# Editing an antibody against CheW, step by step

The target is CheW from Caldicellulosiruptor, a coupling protein of bacterial chemotaxis. The site in question combines a hydrophobic patch, formed largely by strands, with neighbouring loops that carry charged side chains.

Target sequence: MEQYLIFRLADEHYGLNVNNIENIEKLMPITRVPHTKEYVKGVINLRGEIVPVIDLREKIGVEKEDFGEETRILIVNWKSEFKVGLIIDEVLDVVYLSKEDFDQATRDRNEFKFSIAKYNGLLINIINLEDVLFEKTEEV

Starting antibody Fv: VH: EVQLVESGGGLVQPGGSLRLSCAASGLTLSDFDMSWVRQAPGKGLEWVSVFEDDGDTYNADSVKGRFTISRDNSKNTLYLQMNSLRAEDTAVYYCARIFFIPELDVWGQGTTVTVSS VL: DIQMTQSPSSLSASVGDRVTITCRASQSIGVLLNWYQQKPGKAPKLLIYATVNLKSGVPSRFSGSGSGTDFTLTISSLQPEDFAIYYCQELYSDSPLKTFGPGTKVDIK

This is the structural model for those sequences.
């Protein structure tokens, strides 16, 4: 049983293990970096630390909403090695999920494969951070 | 562990050709932009060529028309075909992964190309 | 095209010294600058990205600062393993090929 942040990208629901999440921030000014992938929005100045920011909606290939009051930047720290901000549309809840909450089925979206969990009548696409940020090692 | 291992360097006469290989392990090359960077003896770093993950390529003006970067996804290997080699192409050639902003976060050990009569 | 310069081109220092290396861009690049370390006979390694961010595993004695045209790499207390050539690289060009600085060699005194 592990704790997950449940959030929205467009009209879809996603979950990420809280162990990966350092902070949740409101939007702040993003400085563009030229000639980067479309989903790399640039860098932010997070209290003197310069953190790269990606648009998770663009990375996964879901429809972008305009930024709004509910838009957040998830500050994630992958294996204490890499800190990056992930733009999401809305934080919904923090929940515990156990094996019983997971479906055997997976969902494919573009090049990504998500585990599916059931929460409060919703189907939640569970993100493995490494698979979204970096391509899977040793799997082709 | 992510590793890049270059090979294919050697001694070649001016006007000759070589093909460099960069074998990757711990990452899938097709998911990243990749590059070749060279360093002439006693000189600094020069970015030579880029293979973008979608298949687009870019070469520095100094090698345009002579060098061709390519990728074989089934072998997870990046290549640099070097034709019409010149003395100024003498260098250590590094394979490097281009990351988010864009930093070269993983480098191979390099392979040496010497162009001389 | 963006020209990058580094100063000094070389320096000698003792273990324990504070070392400062400067990188200058021919036009403002904001905070879009990386630093690389290259030890003798080895490939370069990413040290600092986006002016201030230490790559994972880089000792805290390394720090970066600056913005606009002037950037500084500082080693607060030089160690034997820090003798290397240090390169900066701009990230501002709207081109897949970014410019490296010419390098600064740090030698043991």
């Amino acid at each position: 049983m592990e704790q997950y942040l449940i959030f929205r990208l467009a009209d879809e629901h996603y979950g990420l293990n809280v162990n990966n999440i350092e902070n949740i921030e409101k939007l702040m000014p993003i400085t563009r970096v030229p000639h980067t992938k479309e989903y790399v929005k640039g860098v932010i100045n997070l209290r003197g630390e310069i953190v790269p920011v990606i648009d998770l909606r663009e990375k996964i290939g879901v429809e972008k909403e305009d930024f709004g009051e509910e838009t957040r930047i998830l500050i994630v720290n992958w294996k204490s090695e890499f800190k990056v901000g992930l733009i999401i549309d809305e934080v919904l809840d923090v929940v515990y999920l156990s094996k019983e909450d997971f479906d055997q089925a997976t969902r494919d979206r573009n090049e990504f494969k998500f585990s599916i969990a059931k929460y409060n009548g919703l189907l939640i696409n569970i993100i493995n951070l490494e698979d979204v940020l970096f391509e899977k090692t040793e799997e082709v | 562990e992510v590793q890049l291992v270059e090979s294919g360097g050697g001694l070649v006469q001016p006007g000759g050709s070589l093909r460099l290989s960069c074998a990757a392990s711990g990452l899938t090359l097709s998911d990243f932009d990749m590059s070749w960077v060279r360093q002439a003896p006693g000189k600094g770093l020069e970015w030579v060529s880029v293979f973008e993950d979608d298949g687009d390529t870019y070469n520095a003006d100094s090698v345009k028309g002579r060098f061709t970067i390519s990728r074989d996804n089934s072998k997870n290997t990046l290549y640099l075909q070097m034709n019409s080699l010149r003395a100024e192409d003498t260098a250590v050639y590094y394979c490097a992964r281009i990351f988010f902003i864009p930093e070269l976060d993983v480098w191979g050990q390099g392979t040496t190309v010497t162009v001389s009569s | 095209d963006i020209q990058m310069t580094q100063s000094p081109s070389s320096l000698s220092a003792s273990v324990g010294d504070r070392v400062t290396i400067t990188c200058r861009a021919s036009q403002s690049i904001g905070v879009l600058l990386n630093w690389y370390q290259q030890k003798p006979g080895k490939a370069p390694k990413l040290l600092i990205y986006a002016t201030v961010n230490l790559k994972s595993g880089v000792p805290s004695r390394f720090s970066g600062s600056g913005s606009g045209t002037d950037f500084t790499l500082t080693i607060s207390s030089l160690q034997p393993e820090d003798f290397a050539i240090y390169y900066c690289q701009e990230l501002y060009s709207d081109s897949p090929l970014k410019t490296f600085g010419p390098g600064t060699k740090v030698d043991i005194k």

Binder residues carry a VH or VL prefix and are numbered sequentially along each chain; unprefixed residues belong to CheW. At the start, CDR-H3 covers the patch around P52, F82 and F134, VH acids pair with K37, and VL lies against V33, H35 and I50.

Every structure and outcome here is a computer prediction, with nothing measured. Each step edits the best design so far, called the parent.

## 1. VH F99→W

VH F99, in CDR-H3, rests against F82 and F134. How does a tryptophan variant compare with the parent in predicted affinity?

Result: It matches the parent closely and is not kept. Tryptophan reaches the same partners, while VH I101 gains V43 and VH F100 loses L133, apparently an even trade.

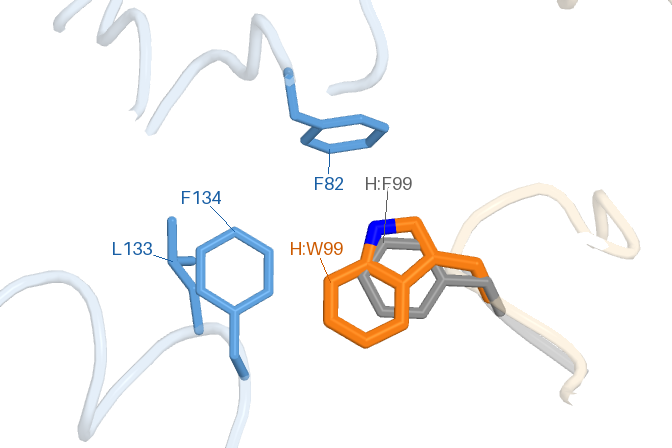
VH F99→W beside F82, L133 and F134, with the old side chain gray, the new one orange and target residues blue. The close-ups each come from a single predicted structure, whose polar contacts are dashed; the discussion ignores those that don't recur across predictions.

## 2. VL L32→M

VL L32, in CDR-L1, sits against V33. Does methionine make a stronger or a weaker predicted binder?

Result: A weaker one, with no reliable pose to inspect. Branched leucine may fit V33 better than a longer, more flexible chain does.

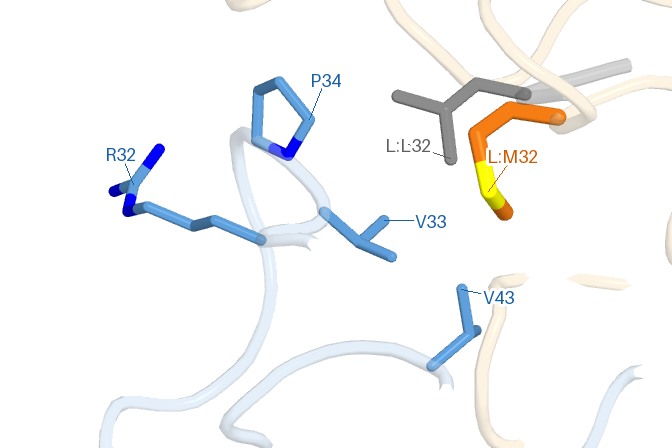
VL L32→M near R32, V33, P34 and V43.

## 3. VH F32→D, I101→W, E103→T and VL K98→T

VH F32 in CDR-H1 meets F134, and VH I101 in CDR-H3 meets P52. VH E103 grazes F82, while VL K98 grazes P34 and H35. How would these edits change engagement?

Result: They weaken predicted engagement, and the pose becomes uncertain. An acid facing F134 or excess bulk at P52 could be responsible, but neither is isolated.

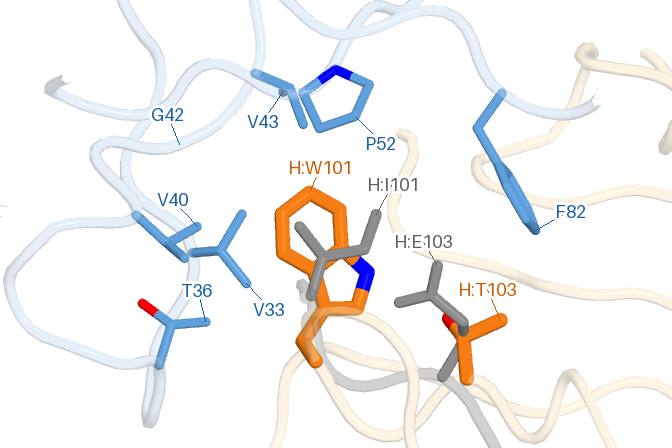
VH I101→W and VH E103→T with target residues including V43, P52 and F82.

## 4. VH D33→L

VH D33, in CDR-H1, forms a salt bridge with K37. Does leucine tighten or loosen the modelled complex?

Result: Neither, so the parent stays. Leucine lies against T36 and K37, and nonpolar contact may offset the lost charge pair. Among other changes, VL D94 gains a backbone hydrogen bond to H35 and VH F100 loses L133.

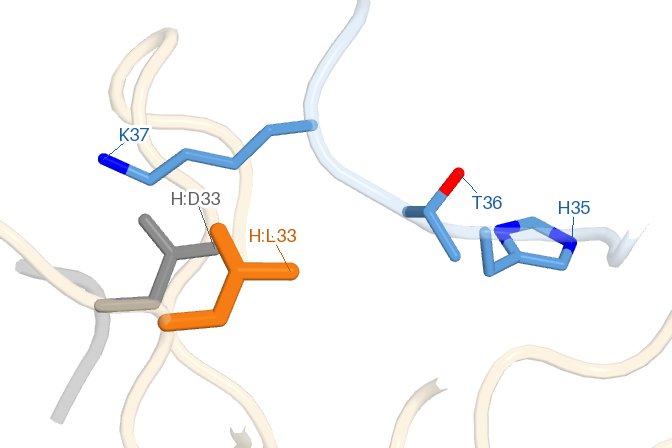
VH D33→L beside H35, T36 and K37.

## 5. VL P96→Q

VL P96, in CDR-L3, leans on H35. Does a glutamine variant deserve priority?

Result: No, predicted binding falls, and no dependable pose emerges. Proline may both shape the loop and give the histidine a compact surface to rest on.

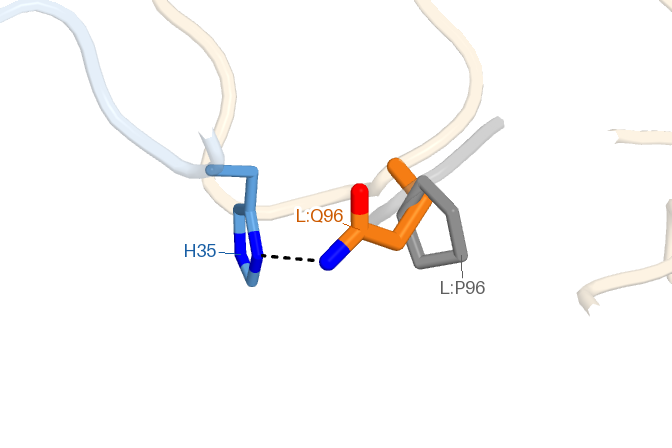
VL P96→Q beside H35.

## 6. VH D31→W, D33→Y, E103→D and VL N53→I

VH D31, in CDR-H1, lies near the like-charged E111. VH D33 pairs with K37, VH E103 grazes F82, and VL N53 in CDR-L2 hydrogen-bonds to the I50 backbone. Which way does predicted affinity move?

Result: It stays put, and so does the parent. In a shifted pose, VH W31 touches W78, K79, F82 and F134 and hydrogen-bonds to E130, while VL I53 meets N45 and I50. VH Y33 only skims K37, which now pairs with VH D54, and VH D103 has no lasting contact. The new surface may just repay the polar bonds given up.

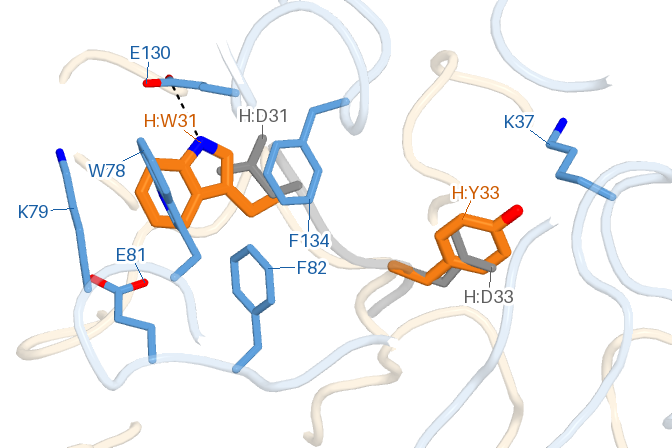
VH D31→W and VH D33→Y near K37, W78, F82, E130 and F134, with the old binder laid onto the new pose.

## 7. VH F99→W, F100→Y and VL V31→I, S56→Q

VH F99 touches F82 and F134, and VH F100 nestles among I54, F82, V84 and L133. VL V31 grazes V43, and VL S56 meets E81. How does this variant compare with the parent?

Result: It falls short in predicted affinity and cannot be placed reliably. Since VH F99→W is neutral alone, suspicion falls on the other edits or the combination, perhaps on a tyrosine hydroxyl in nonpolar surroundings.

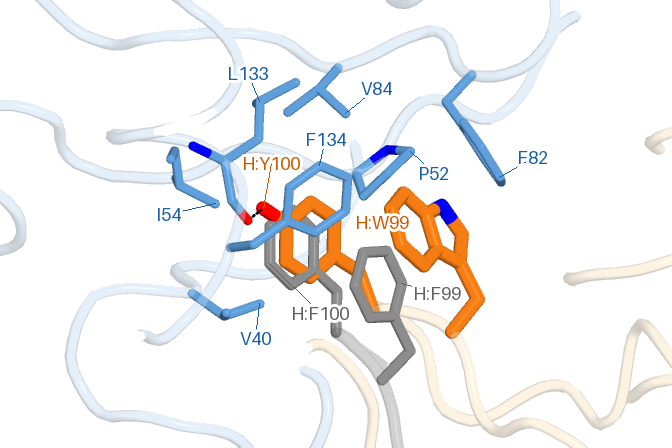
VH F100→Y and VH F99→W near I54, F82, V84, L133 and F134.

## 8. VH F99→T

The ring of VH F99 lies against F82 and F134. Is a threonine variant predicted to be stronger or weaker?

Result: Neither, and it is set aside. Threonine only brushes F82, while VH I101 gains V43. This parent seems able to spare the ring, possibly because VH F100 covers the patch.

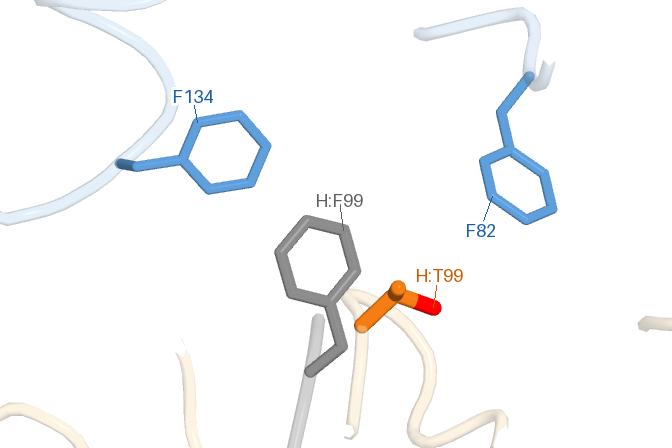
VH F99→T beside F82 and F134.

## 9. VH T28→G, D33→E and VL L91→D, Y92→L

VH D33 pairs with K37. The others make glancing contact: VH T28 with K136, VL L91 with V33 and P34, and VL Y92 with P34. What happens to engagement?

Result: It weakens in the model, leaving no trustworthy pose. A new charge near V33 and P34 is one possible cost, though the edits cannot be separated.

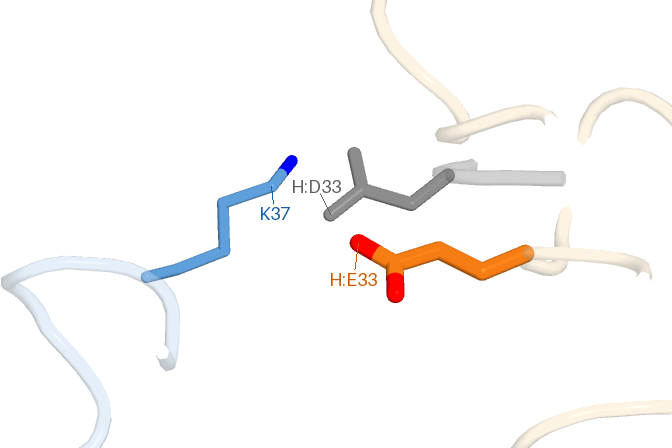
VH D33→E beside K37.

## 10. VH F100→I

VH F100, in CDR-H3, contacts I54, F82, V84 and L133. Does isoleucine tighten or loosen the modelled complex?

Result: It tightens the complex greatly, and this variant becomes the parent. VH I100 touches F82 and F134. A smaller, branched hydrophobe may let the loop seat more comfortably, but the contacts alone do not explain so large a gain.

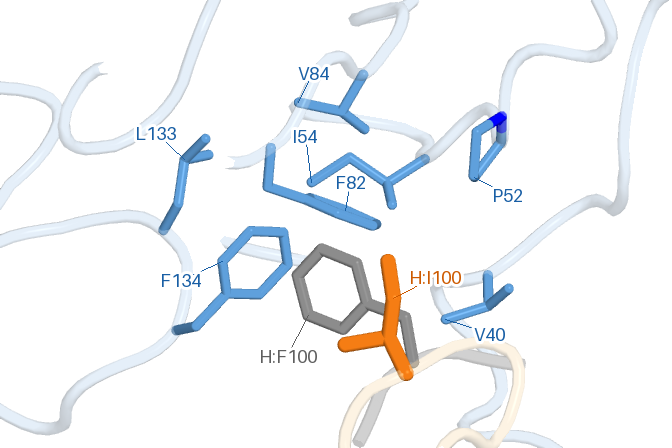
VH F100→I among I54, F82, V84, L133 and F134.

## 11. VL D94→G

VL D94, in CDR-L3, now rests on P34. Should a glycine variant be a priority?

Result: No, predicted binding falls sharply. Glycine merely skims P34 and H35, and CDR-H3 contacts rearrange, with VH I100 trading F82 for V40. Removing the side chain probably costs support at P34 and may slacken the loop.

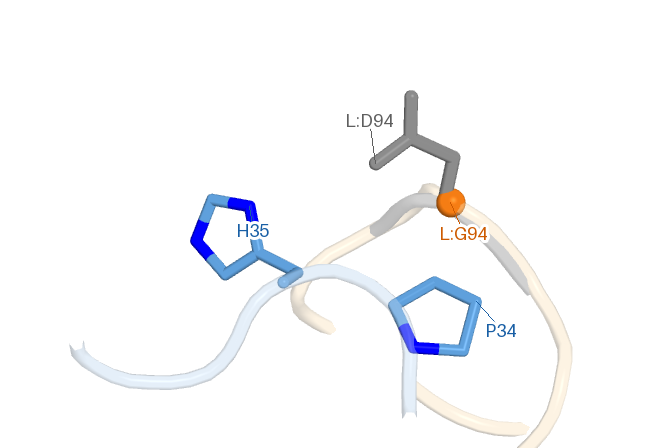
VL D94→G beside P34 and H35.

## 12. VH I101→P and VL L91→T, D94→N, S95→E

VH I101 sits on P52 and VL D94 on P34. VL L91 grazes V33 and P34, and VL S95 grazes H35. Where does predicted affinity go?

Result: Steeply downward, with the pose unresolved. Proline could distort CDR-H3, but the CDR-L3 edits may matter as much.

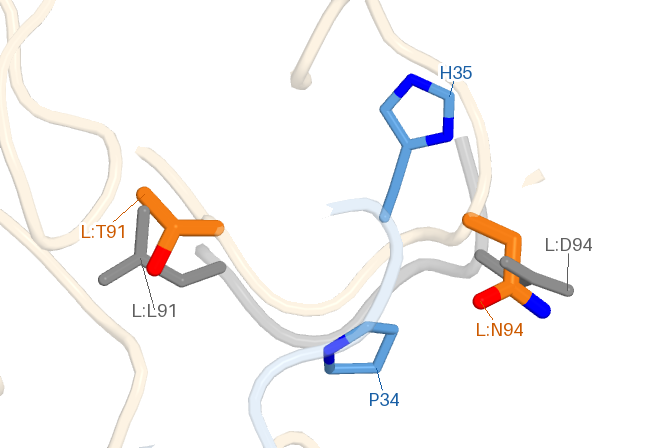
VL D94→N and VL L91→T near P34 and H35.

## 13. VH D31→N, P102→K and VL Y92→N, D94→E

VH D31 now lies near another acid, E135, and VH P102 in CDR-H3 has no regular partner. VL Y92 grazes P34, and VL D94 rests on it. How does predicted affinity compare with the parent's?

Result: The variant outperforms the parent, and all four edits carry forward. VH N31 hydrogen-bonds to the F134 backbone and touches E135, VH K102 reaches T36, and both VL positions keep their contact with P34. VH I100 exchanges F134 for V40 and I54, VH I101 gains V33, and VH E52 loses its hydrogen bond to H35. Relief of charge repulsion plausibly helps, though the credit belongs to the set.

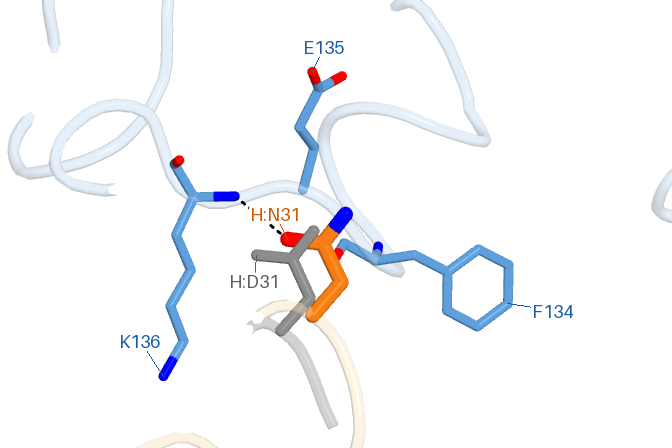
VH D31→N beside F134, E135 and K136.

## 14. VH L29→V

VH L29, in CDR-H1, makes no sustained contact with CheW. Does valine give a stronger or a weaker predicted binder?

Result: Neither, and the parent stands. Valine also stays off the target, which probably explains the indifference.

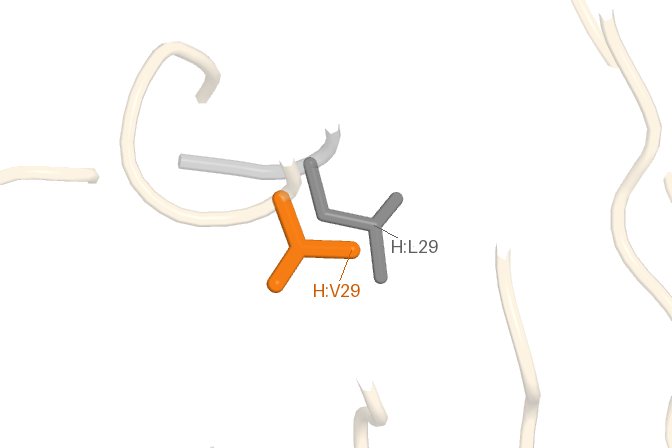
VH L29→V, with no target residue close enough to draw.

## 15. VH F99→L

VH F99 still touches F82 and F134. How would leucine change engagement?

Result: It weakens predicted engagement severely. Leucine keeps F82 but loses F134, and VH I100 loses I54. Given that threonine is tolerated in step 8, the ring may matter more once its aromatic neighbour is gone, or leucine's shape may fit poorly.

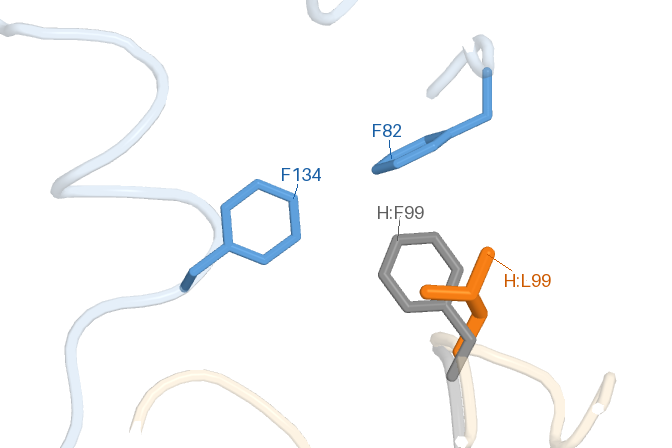
VH F99→L beside F82 and F134.

## 16. VH I98→S

VH I98, near the base of CDR-H3, has no consistent target contact. Does serine tighten or loosen the modelled complex?

Result: It tightens the complex, and the edit is kept. Serine stays off the target too, but the pose shifts. VH F32 gains F82, VH D53 gains E135, and VH E52 recovers its hydrogen bond to H35. Meanwhile VH N31 loses E135, VH I101 loses V33, and the VH D33 salt bridge breaks. The benefit looks indirect, perhaps through how CDR-H3 sits.

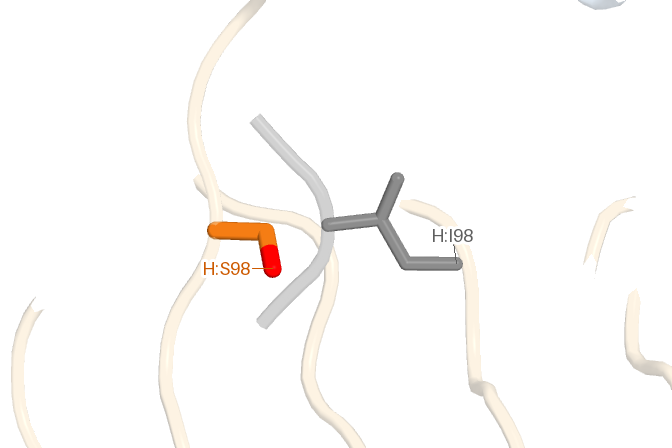
VH I98→S, with no target residue near enough to show.

## 17. VH D53→S, Y58→T, I101→M and VL V31→Y

In CDR-H2, VH D53 pairs with K37 while touching the like-charged E135, and VH Y58 rests on H35. VH I101 spans V43, I50 and P52, and VL V31 meets I50. Is this variant worth prioritizing?

Result: No, predicted binding drops a long way. VH S53 keeps only E135, VH M101 loses I50, and VH T58 and VL Y31 have no stable partners. VH K102 also loses its hold on E81 and F82. Together these losses probably outweigh gains such as a salt bridge from VH E52 to K37.

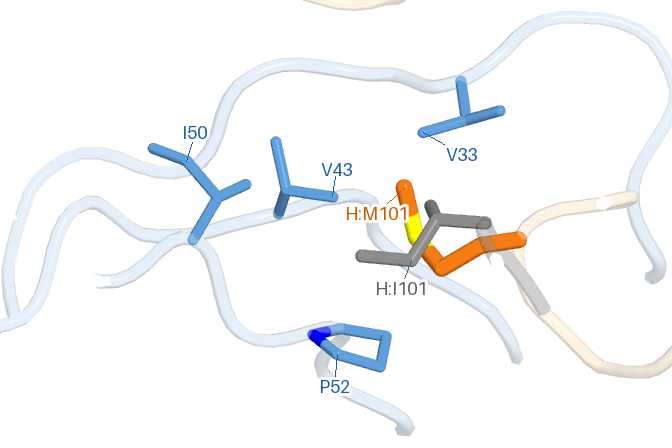
VH I101→M among V33, V43, I50 and P52.

## The final design

The best design comes from step 16 and is predicted to bind far better than the start. It carries VH D31→N, I98→S, F100→I and P102→K, with VL Y92→N and D94→E.

Final sequence: VH: EVQLVESGGGLVQPGGSLRLSCAASGLTLSNFDMSWVRQAPGKGLEWVSVFEDDGDTYNADSVKGRFTISRDNSKNTLYLQMNSLRAEDTAVYYCARSFIIKELDVWGQGTTVTVSS VL: DIQMTQSPSSLSASVGDRVTITCRASQSIGVLLNWYQQKPGKAPKLLIYATVNLKSGVPSRFSGSGSGTDFTLTISSLQPEDFAIYYCQELNSESPLKTFGPGTKVDIK

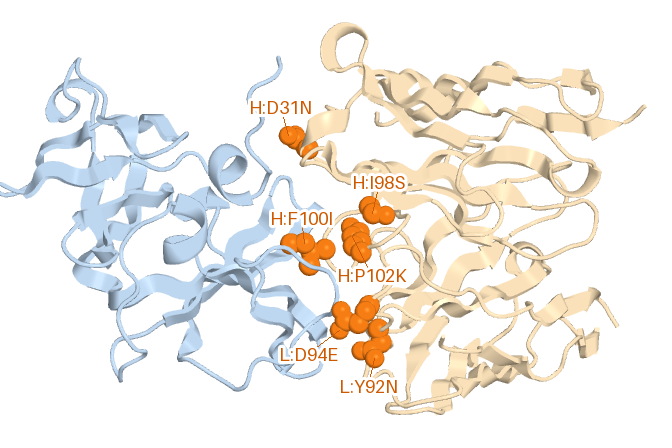
The whole final complex, with CheW pale blue, the binder pale orange and side chains that differ from the start as orange spheres.

## What CheW wants from a binder

The predictions favor a hydrophobic centre where fit counts for more than bulk. Aromatic VH F32 and VH F99 cover F82 and F134, while branched VH I100 and VH I101 together cover V40, V43, I50 and P52. Behind them, serine at VH 98 is preferred to isoleucine.

Around the rim, the favored design pairs acids with the target's bases: VH D53 and VH D54 with K37, and VL E94 with R32. VH R97 forms a salt bridge with E81, VH K102 bonds to its backbone, and neutral VH N31 replaces an acid near E135. VL L32 supports V33, VL N53 bonds to the I50 backbone, and VL P96, VH Y58 and VH E52 surround H35.

The predictions argue against methionine at VL 32, glutamine at VL 96, glycine at VL 94 and, alongside VH I100, leucine at VH 99. They also suggest caution at VH I101, where every replacement fares worse, though always in company with other edits.